Interviewer: What surface does this minibinder cover?

Designer: A methionine-rich patch and an exposed strand on the Xanthomonas copper chaperone PCu(A)C. The binder's first helix lies on the patch, and its first strand pairs with the target's. All structures and changes in binding here are predictions, not measurements.

Interviewer: The target is: MVAASAVKPVACVPQWRDGWVRLPPSPAMPMAAGFGRLHNPCAHTLTVVSARSPAFAEVSLHETTLRAGVSRMREVDALPLAPGNDALLQPGGLHLMLMQPTQPLREGVRLPVTFVLDDGRQVQAELQVRAGKP

The starting binder, our first template, is: QNQIIYKILAAVYLADDLKDDGSTQKFEVDFKNKNGIRIKAVATVYRLKDGSFIFLTLKVKILKR

Backbone model:
Amino acid sequence: MVAASAVKPVACVPQWRDGWVRLPPSPAMPMAAGFGRLHNPCAHTLTVVSARSPAFAEVSLHETTLRAGVSRMREVDALPLAPGNDALLQPGGLHLMLMQPTQPLREGVRLPVTFVLDDGRQVQAELQVRAGKP
Amino acid sequence: QNQIIYKILAAVYLADDLKDDGSTQKFEVDFKNKNGIRIKAVATVYRLKDGSFIFLTLKVKILKR
């Protein structure tokens, strides 16, 4: 007799890697940008709908595009990740907008960030502050 | 409180390849305010050689969604 076990979906969440923060060119600017990589290791689409961090008053997901000489920054309401796919958060594209730091942002500091999925699950992740540009 | 100005400043900050050649540049931001209302703002900016900006125009529209 072959015992057939039901194939269950593996409970899985997006994986976050290489999270970092780019400081603004002036410390008087009350924002920073967050970058990194989200990977969906699951066999079904995962959708990120928000993010938060106690290190900032507001965190939101944005995408910058340049078209016909116009730089457009648009808030993204939902970031679907197809099975096995990555979303790359990088300068000039998709990024976390990190508004109004609640603490000084010093090079090397690791900051928590939580991603929230459309089904309510929360994923703990981390950003590391990089050296500011001269 | 002026989220629109800060969002435009963020857009300028994130435009890494902007040239400091004395030209004007247009920036568009599209975001939700804290009440969930979607806002579109367009600014025309003159970039000075020291990296600072002059805002020449600012137009704001509430989007129906």

How does it fare with V29T and D30E?

Designer: The calculation disfavors them. On the binder's strand, Thr29 trades packing against target Met73 for a hydrogen bond to its backbone. Glu30 keeps the strand pairing but loses the salt bridge to target Arg72.

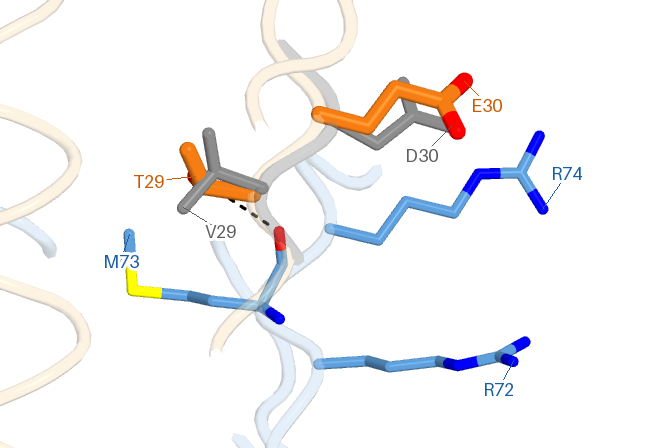
V29T and D30E, old side chains gray and new orange, beside target Arg72, Met73 and Arg74 in blue. The close-ups each come from a single predicted structure, whose polar contacts are dashed; the description keeps to bonds found in a majority of the models.

Interviewer: What about Y6I with D16Y?

Designer: They are predicted to be tolerated, without gain, so the template stays. In the helix, Ile6 keeps target Pro30 and adds Met31 and Met99. Loop residue Tyr16 only grazes the target, and binder Tyr13 loses hydrogen bonds, perhaps offsetting the new packing.

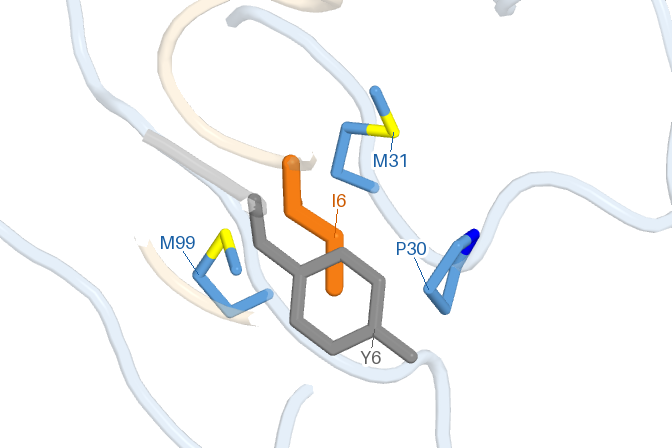
Y6I with target Pro30, Met31 and Met99.

Interviewer: And A15V with D30E?

Designer: This pair is favored and becomes the template. Binder Ala15 hardly reaches the target, whereas Val15 rests against target Thr64 and His95 and makes a backbone hydrogen bond with Gly92. Better filling by this loop may outweigh the salt bridge lost at position 30.

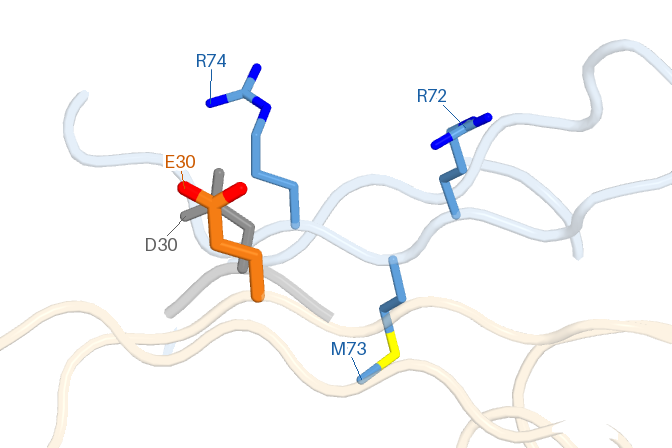
D30E with target Arg72, Met73 and Arg74.

Interviewer: What do V15F and E30D do?

Designer: They are predicted to be neutral, and the template stands. Binder Phe15 lies against target Leu66 and Ser71 instead of Thr64 and His95, while Asp30 keeps the strand pairing. That suggests the earlier gain comes from a larger hydrophobic residue at 15, though no trial isolates it.

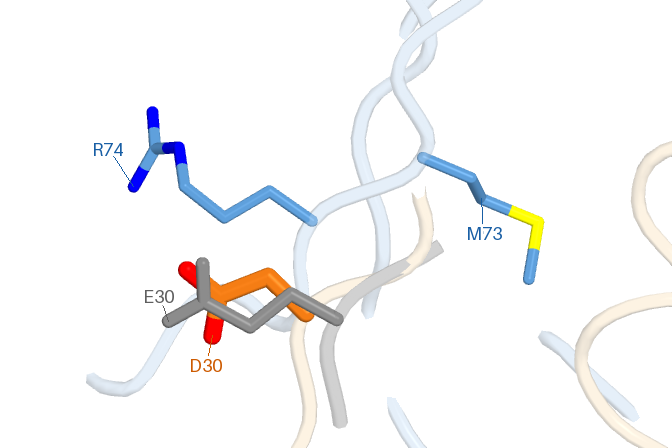
E30D with target Met73 and Arg74.

Interviewer: How about D16E and E30R?

Designer: Tolerated in the calculation, but not kept. Binder Glu16 retains the hydrogen bond to target Ser71 and adds contact with Thr64. Position 30 keeps its contacts despite the charge reversal, probably because its hydrogen bonds use the backbone.

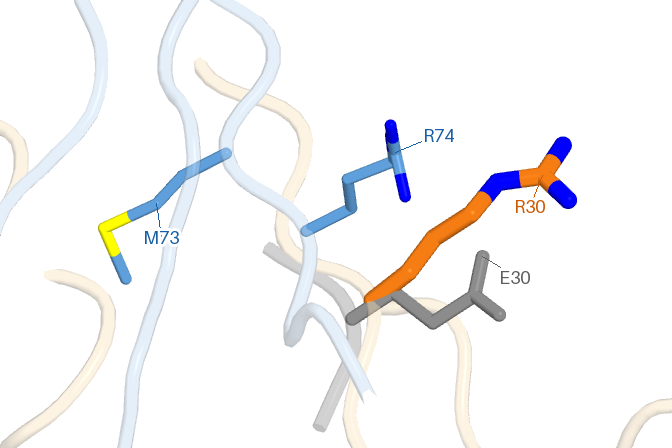
E30R with target Met73 and Arg74.

Interviewer: And F27L with E30I?

Designer: These swaps are predicted to be damaging. Binder Ile30 preserves the strand pairing, but Leu27 largely loses the contact that phenylalanine makes with target Ser71. The missing ring is a plausible cause.

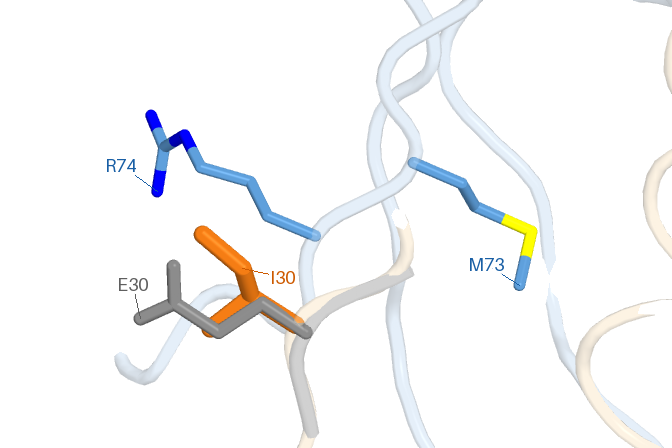
E30I with target Met73 and Arg74.

Interviewer: What happens with K7R and A10M?

Designer: They are predicted to be advantageous, and both enter the template. Binder position 7 exchanges a salt bridge with target Glu58 for packing against Met31 and Met99. Met10 keeps alanine's contact with target Met97 and also reaches Met29, Met31 and Ala32. Long, flexible side chains seem to suit this pliable, greasy patch.

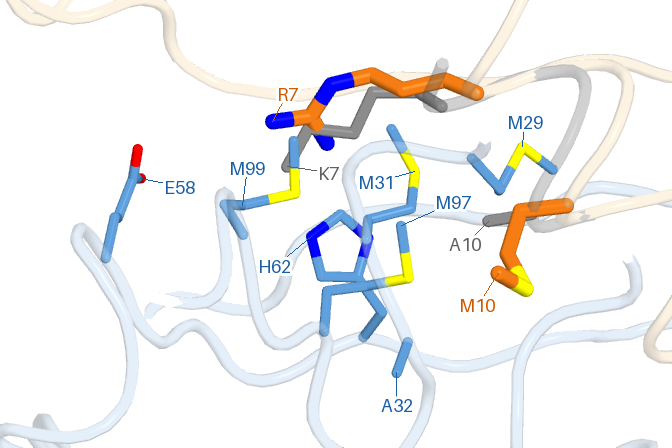
K7R and A10M with target Met29, Met31, Ala32, Glu58, Met97 and Met99.

Interviewer: And Q25W with K26I?

Designer: The calculation favors them, so they are carried forward. Binder Trp25 lies against target Gly69, replacing glutamine's hydrogen bond. Ile26 keeps the contacts with target Val70 and Ser71 and adds a backbone hydrogen bond to Gly69. Isoleucine's preference for strands may help extend the pairing.

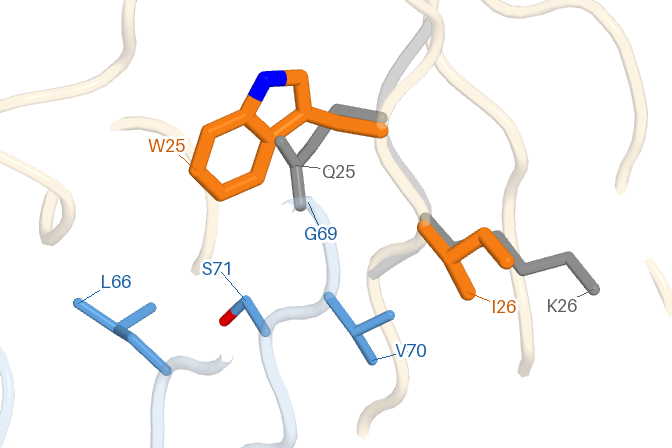
Q25W and K26I with target Leu66, Gly69, Val70 and Ser71.

Interviewer: What comes of L18K and V29T?

Designer: They are predicted to be very damaging. Binder Thr29 gives up most of valine's contact with target Met73. Neither leucine nor lysine at loop position 18 contacts the target consistently, so any effect there may come through the binder's own shape.

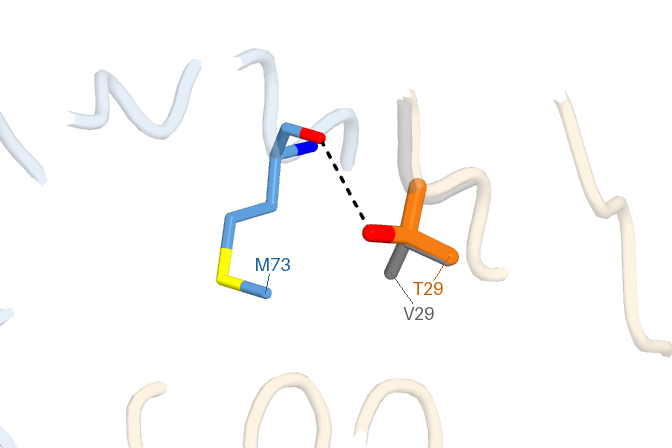
V29T with target Met73.

Interviewer: How do Y6N and D16E fare?

Designer: The calculation disfavors them. Binder Glu16 keeps the salt bridge that Asp16 now makes with target Arg22. Asn6 touches target Pro30 and Met31 instead of Met29 and Pro30, while binder Gln3 and Arg7 lose their methionine contacts. A small polar residue may seat the helix less well.

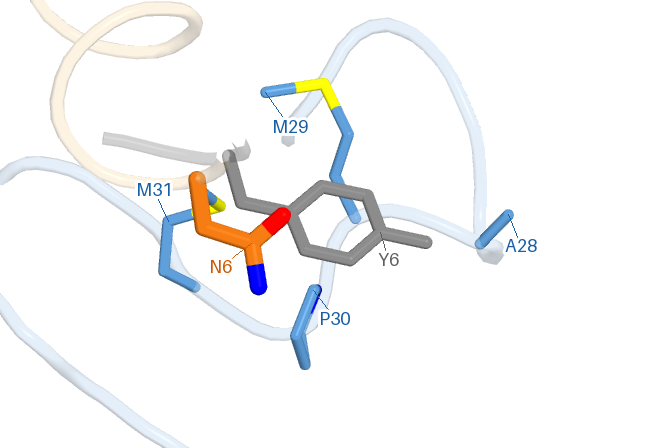
Y6N with target Ala28, Met29, Pro30 and Met31.

Interviewer: And L14R with D16P?

Designer: That pair is strongly disfavored. Binder Leu14 nestles against target Ala33, Phe35 and His95; arginine keeps only His95, adding a hydrogen bond there. Pro16 cannot form the salt bridge to target Arg22. Placing a charge in a largely nonpolar site and removing an ion pair could both hurt.

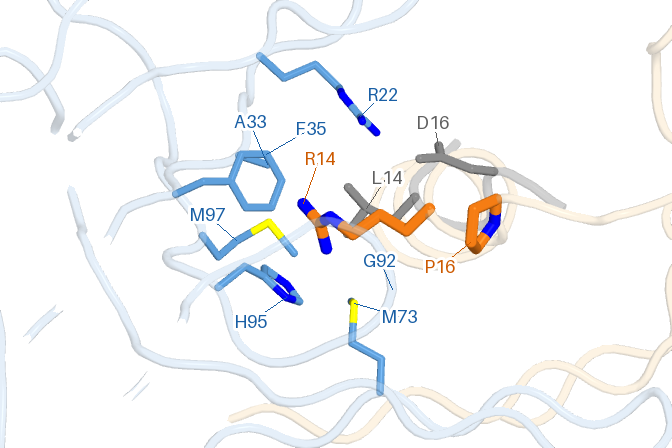
L14R and D16P with target Arg22, Ala33, Phe35 and His95.

Interviewer: What about Y6N with A11H?

Designer: They are predicted to be damaging. Binder Asn6 keeps tyrosine's partners this time. His11 reaches beyond alanine's partner, target Met73, to Ser71 and Arg72, but binder Met10 loses target Met97 and binder Leu14 loses target His95. The added bulk may prop the helix away.

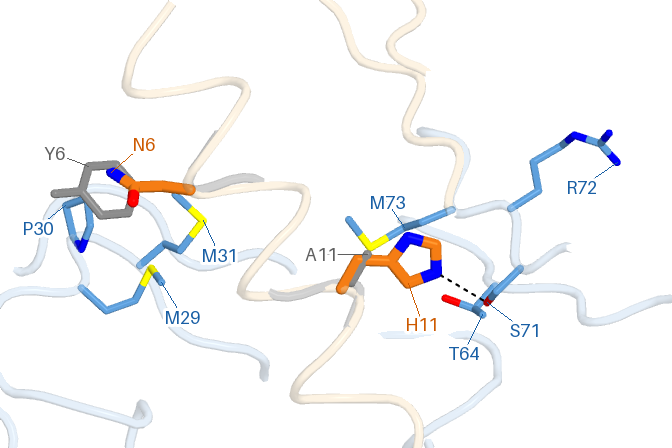
Y6N and A11H with target Met29, Pro30, Ser71, Arg72 and Met73.

Interviewer: And A11H with K32R?

Designer: Also disfavored by the calculation. Binder His11 makes the same contacts, and its helix neighbors suffer the same losses, which supports the crowding explanation. On the strand, Arg32 also loses lysine's salt bridge to target Asp77 and its packing against Glu75.

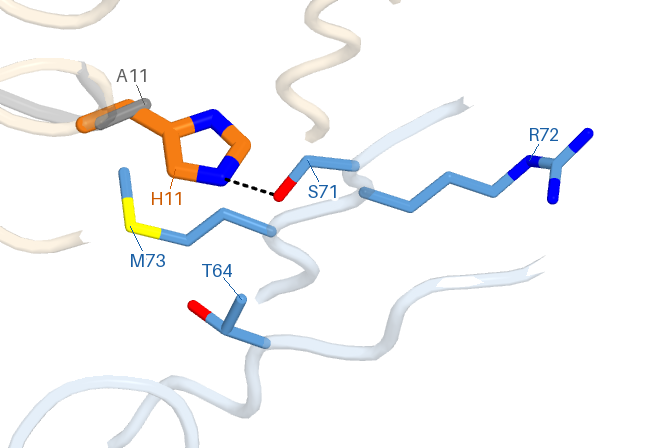
A11H with target Thr64, Ser71, Arg72 and Met73.

Interviewer: What do F27L and Y46K give?

Designer: The combination is predicted to be damaging. Binder Leu27 again only brushes target Ser71. Position 46, on the binder's second strand, has no lasting target contact before or after, so the contacts leave its role unexplained.

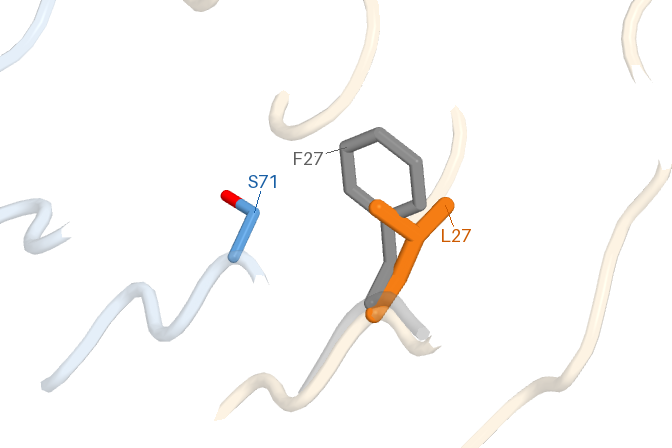
F27L with target Ser71.

Interviewer: How about A11H with L18K?

Designer: The calculation strongly disfavors it and yields no reliable bound arrangement, so contacts cannot explain the result. In the template, binder Ala11 touches target Met73 and Leu18 has no regular partner. Both swaps appear in other disfavored pairs.

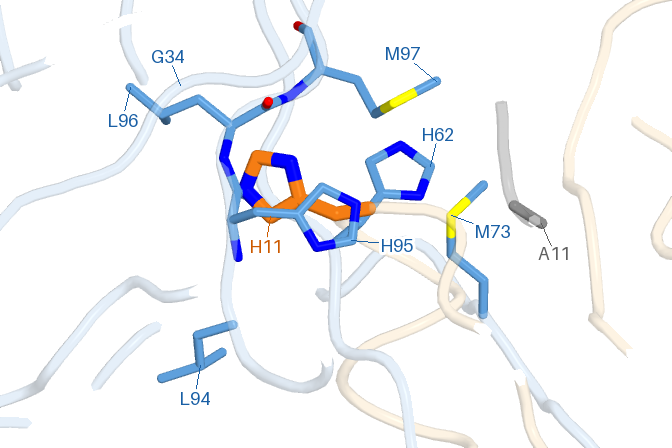
A11H, overlaid on the template's pose, with target His62, Met73, His95 and Met97.

Interviewer: And D16M with E30N?

Designer: They are predicted to be highly damaging. Binder Asn30 keeps the strand contacts, but Met16 loses the salt bridge to target Arg22. That loss is a likely contributor; the tolerated D16Y belongs to a template without this bridge.

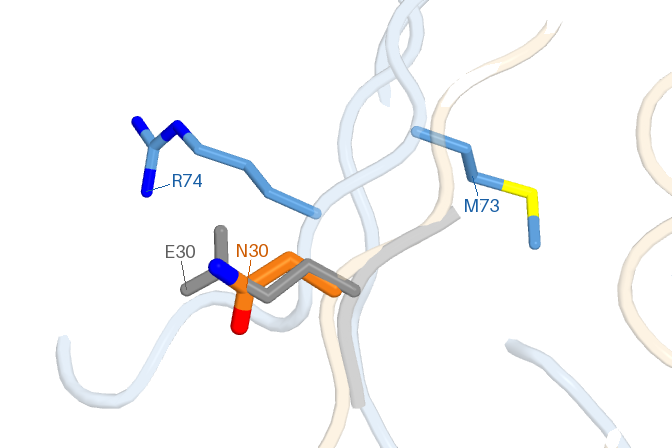
E30N with target Met73 and Arg74.

Interviewer: Which design comes out best?

Designer: The one carrying K7R, A10M, A15V, Q25W, K26I and D30E. The calculation strongly favors it over the start and models its interface with confidence.

Its sequence is: QNQIIYRILMAVYLVDDLKDDGSTWIFEVEFKNKNGIRIKAVATVYRLKDGSFIFLTLKVKILKR

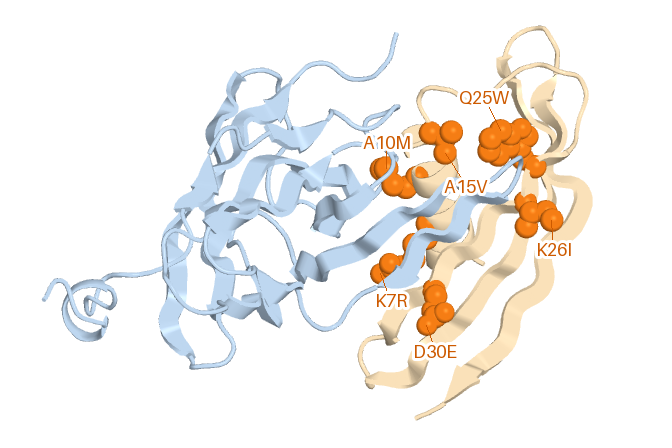
The final complex, with the target pale blue, the binder pale orange and changed side chains as orange spheres.

Interviewer: So what does this target want from a binder?

Designer: Because the swaps come in pairs, individual preferences are inferences. On the binder's helix, the predictions favor long side chains at 7 and 10 over the target's methionines, tyrosine or isoleucine at 6, and a small residue at 11. Tyr13 supplies packing and hydrogen bonds, and Leu14 fills a nonpolar site. In the loop, they favor a hydrophobic residue larger than alanine at 15 and an acid at 16 facing target Arg22.

Along the binder's strand, they favor backbone pairing through 26, 28 and 30, with isoleucine at 26 and either charge accepted at 30. Aromatic rings at 25 and 27 and valine at 29 provide packing, while Glu28 and Lys32, with nearby Arg38, form salt bridges to target Arg72 or Asp77.

They disfavor designs with asparagine at 6, histidine at 11, a positive charge at 14 or 18, leucine at 27 or threonine at 29.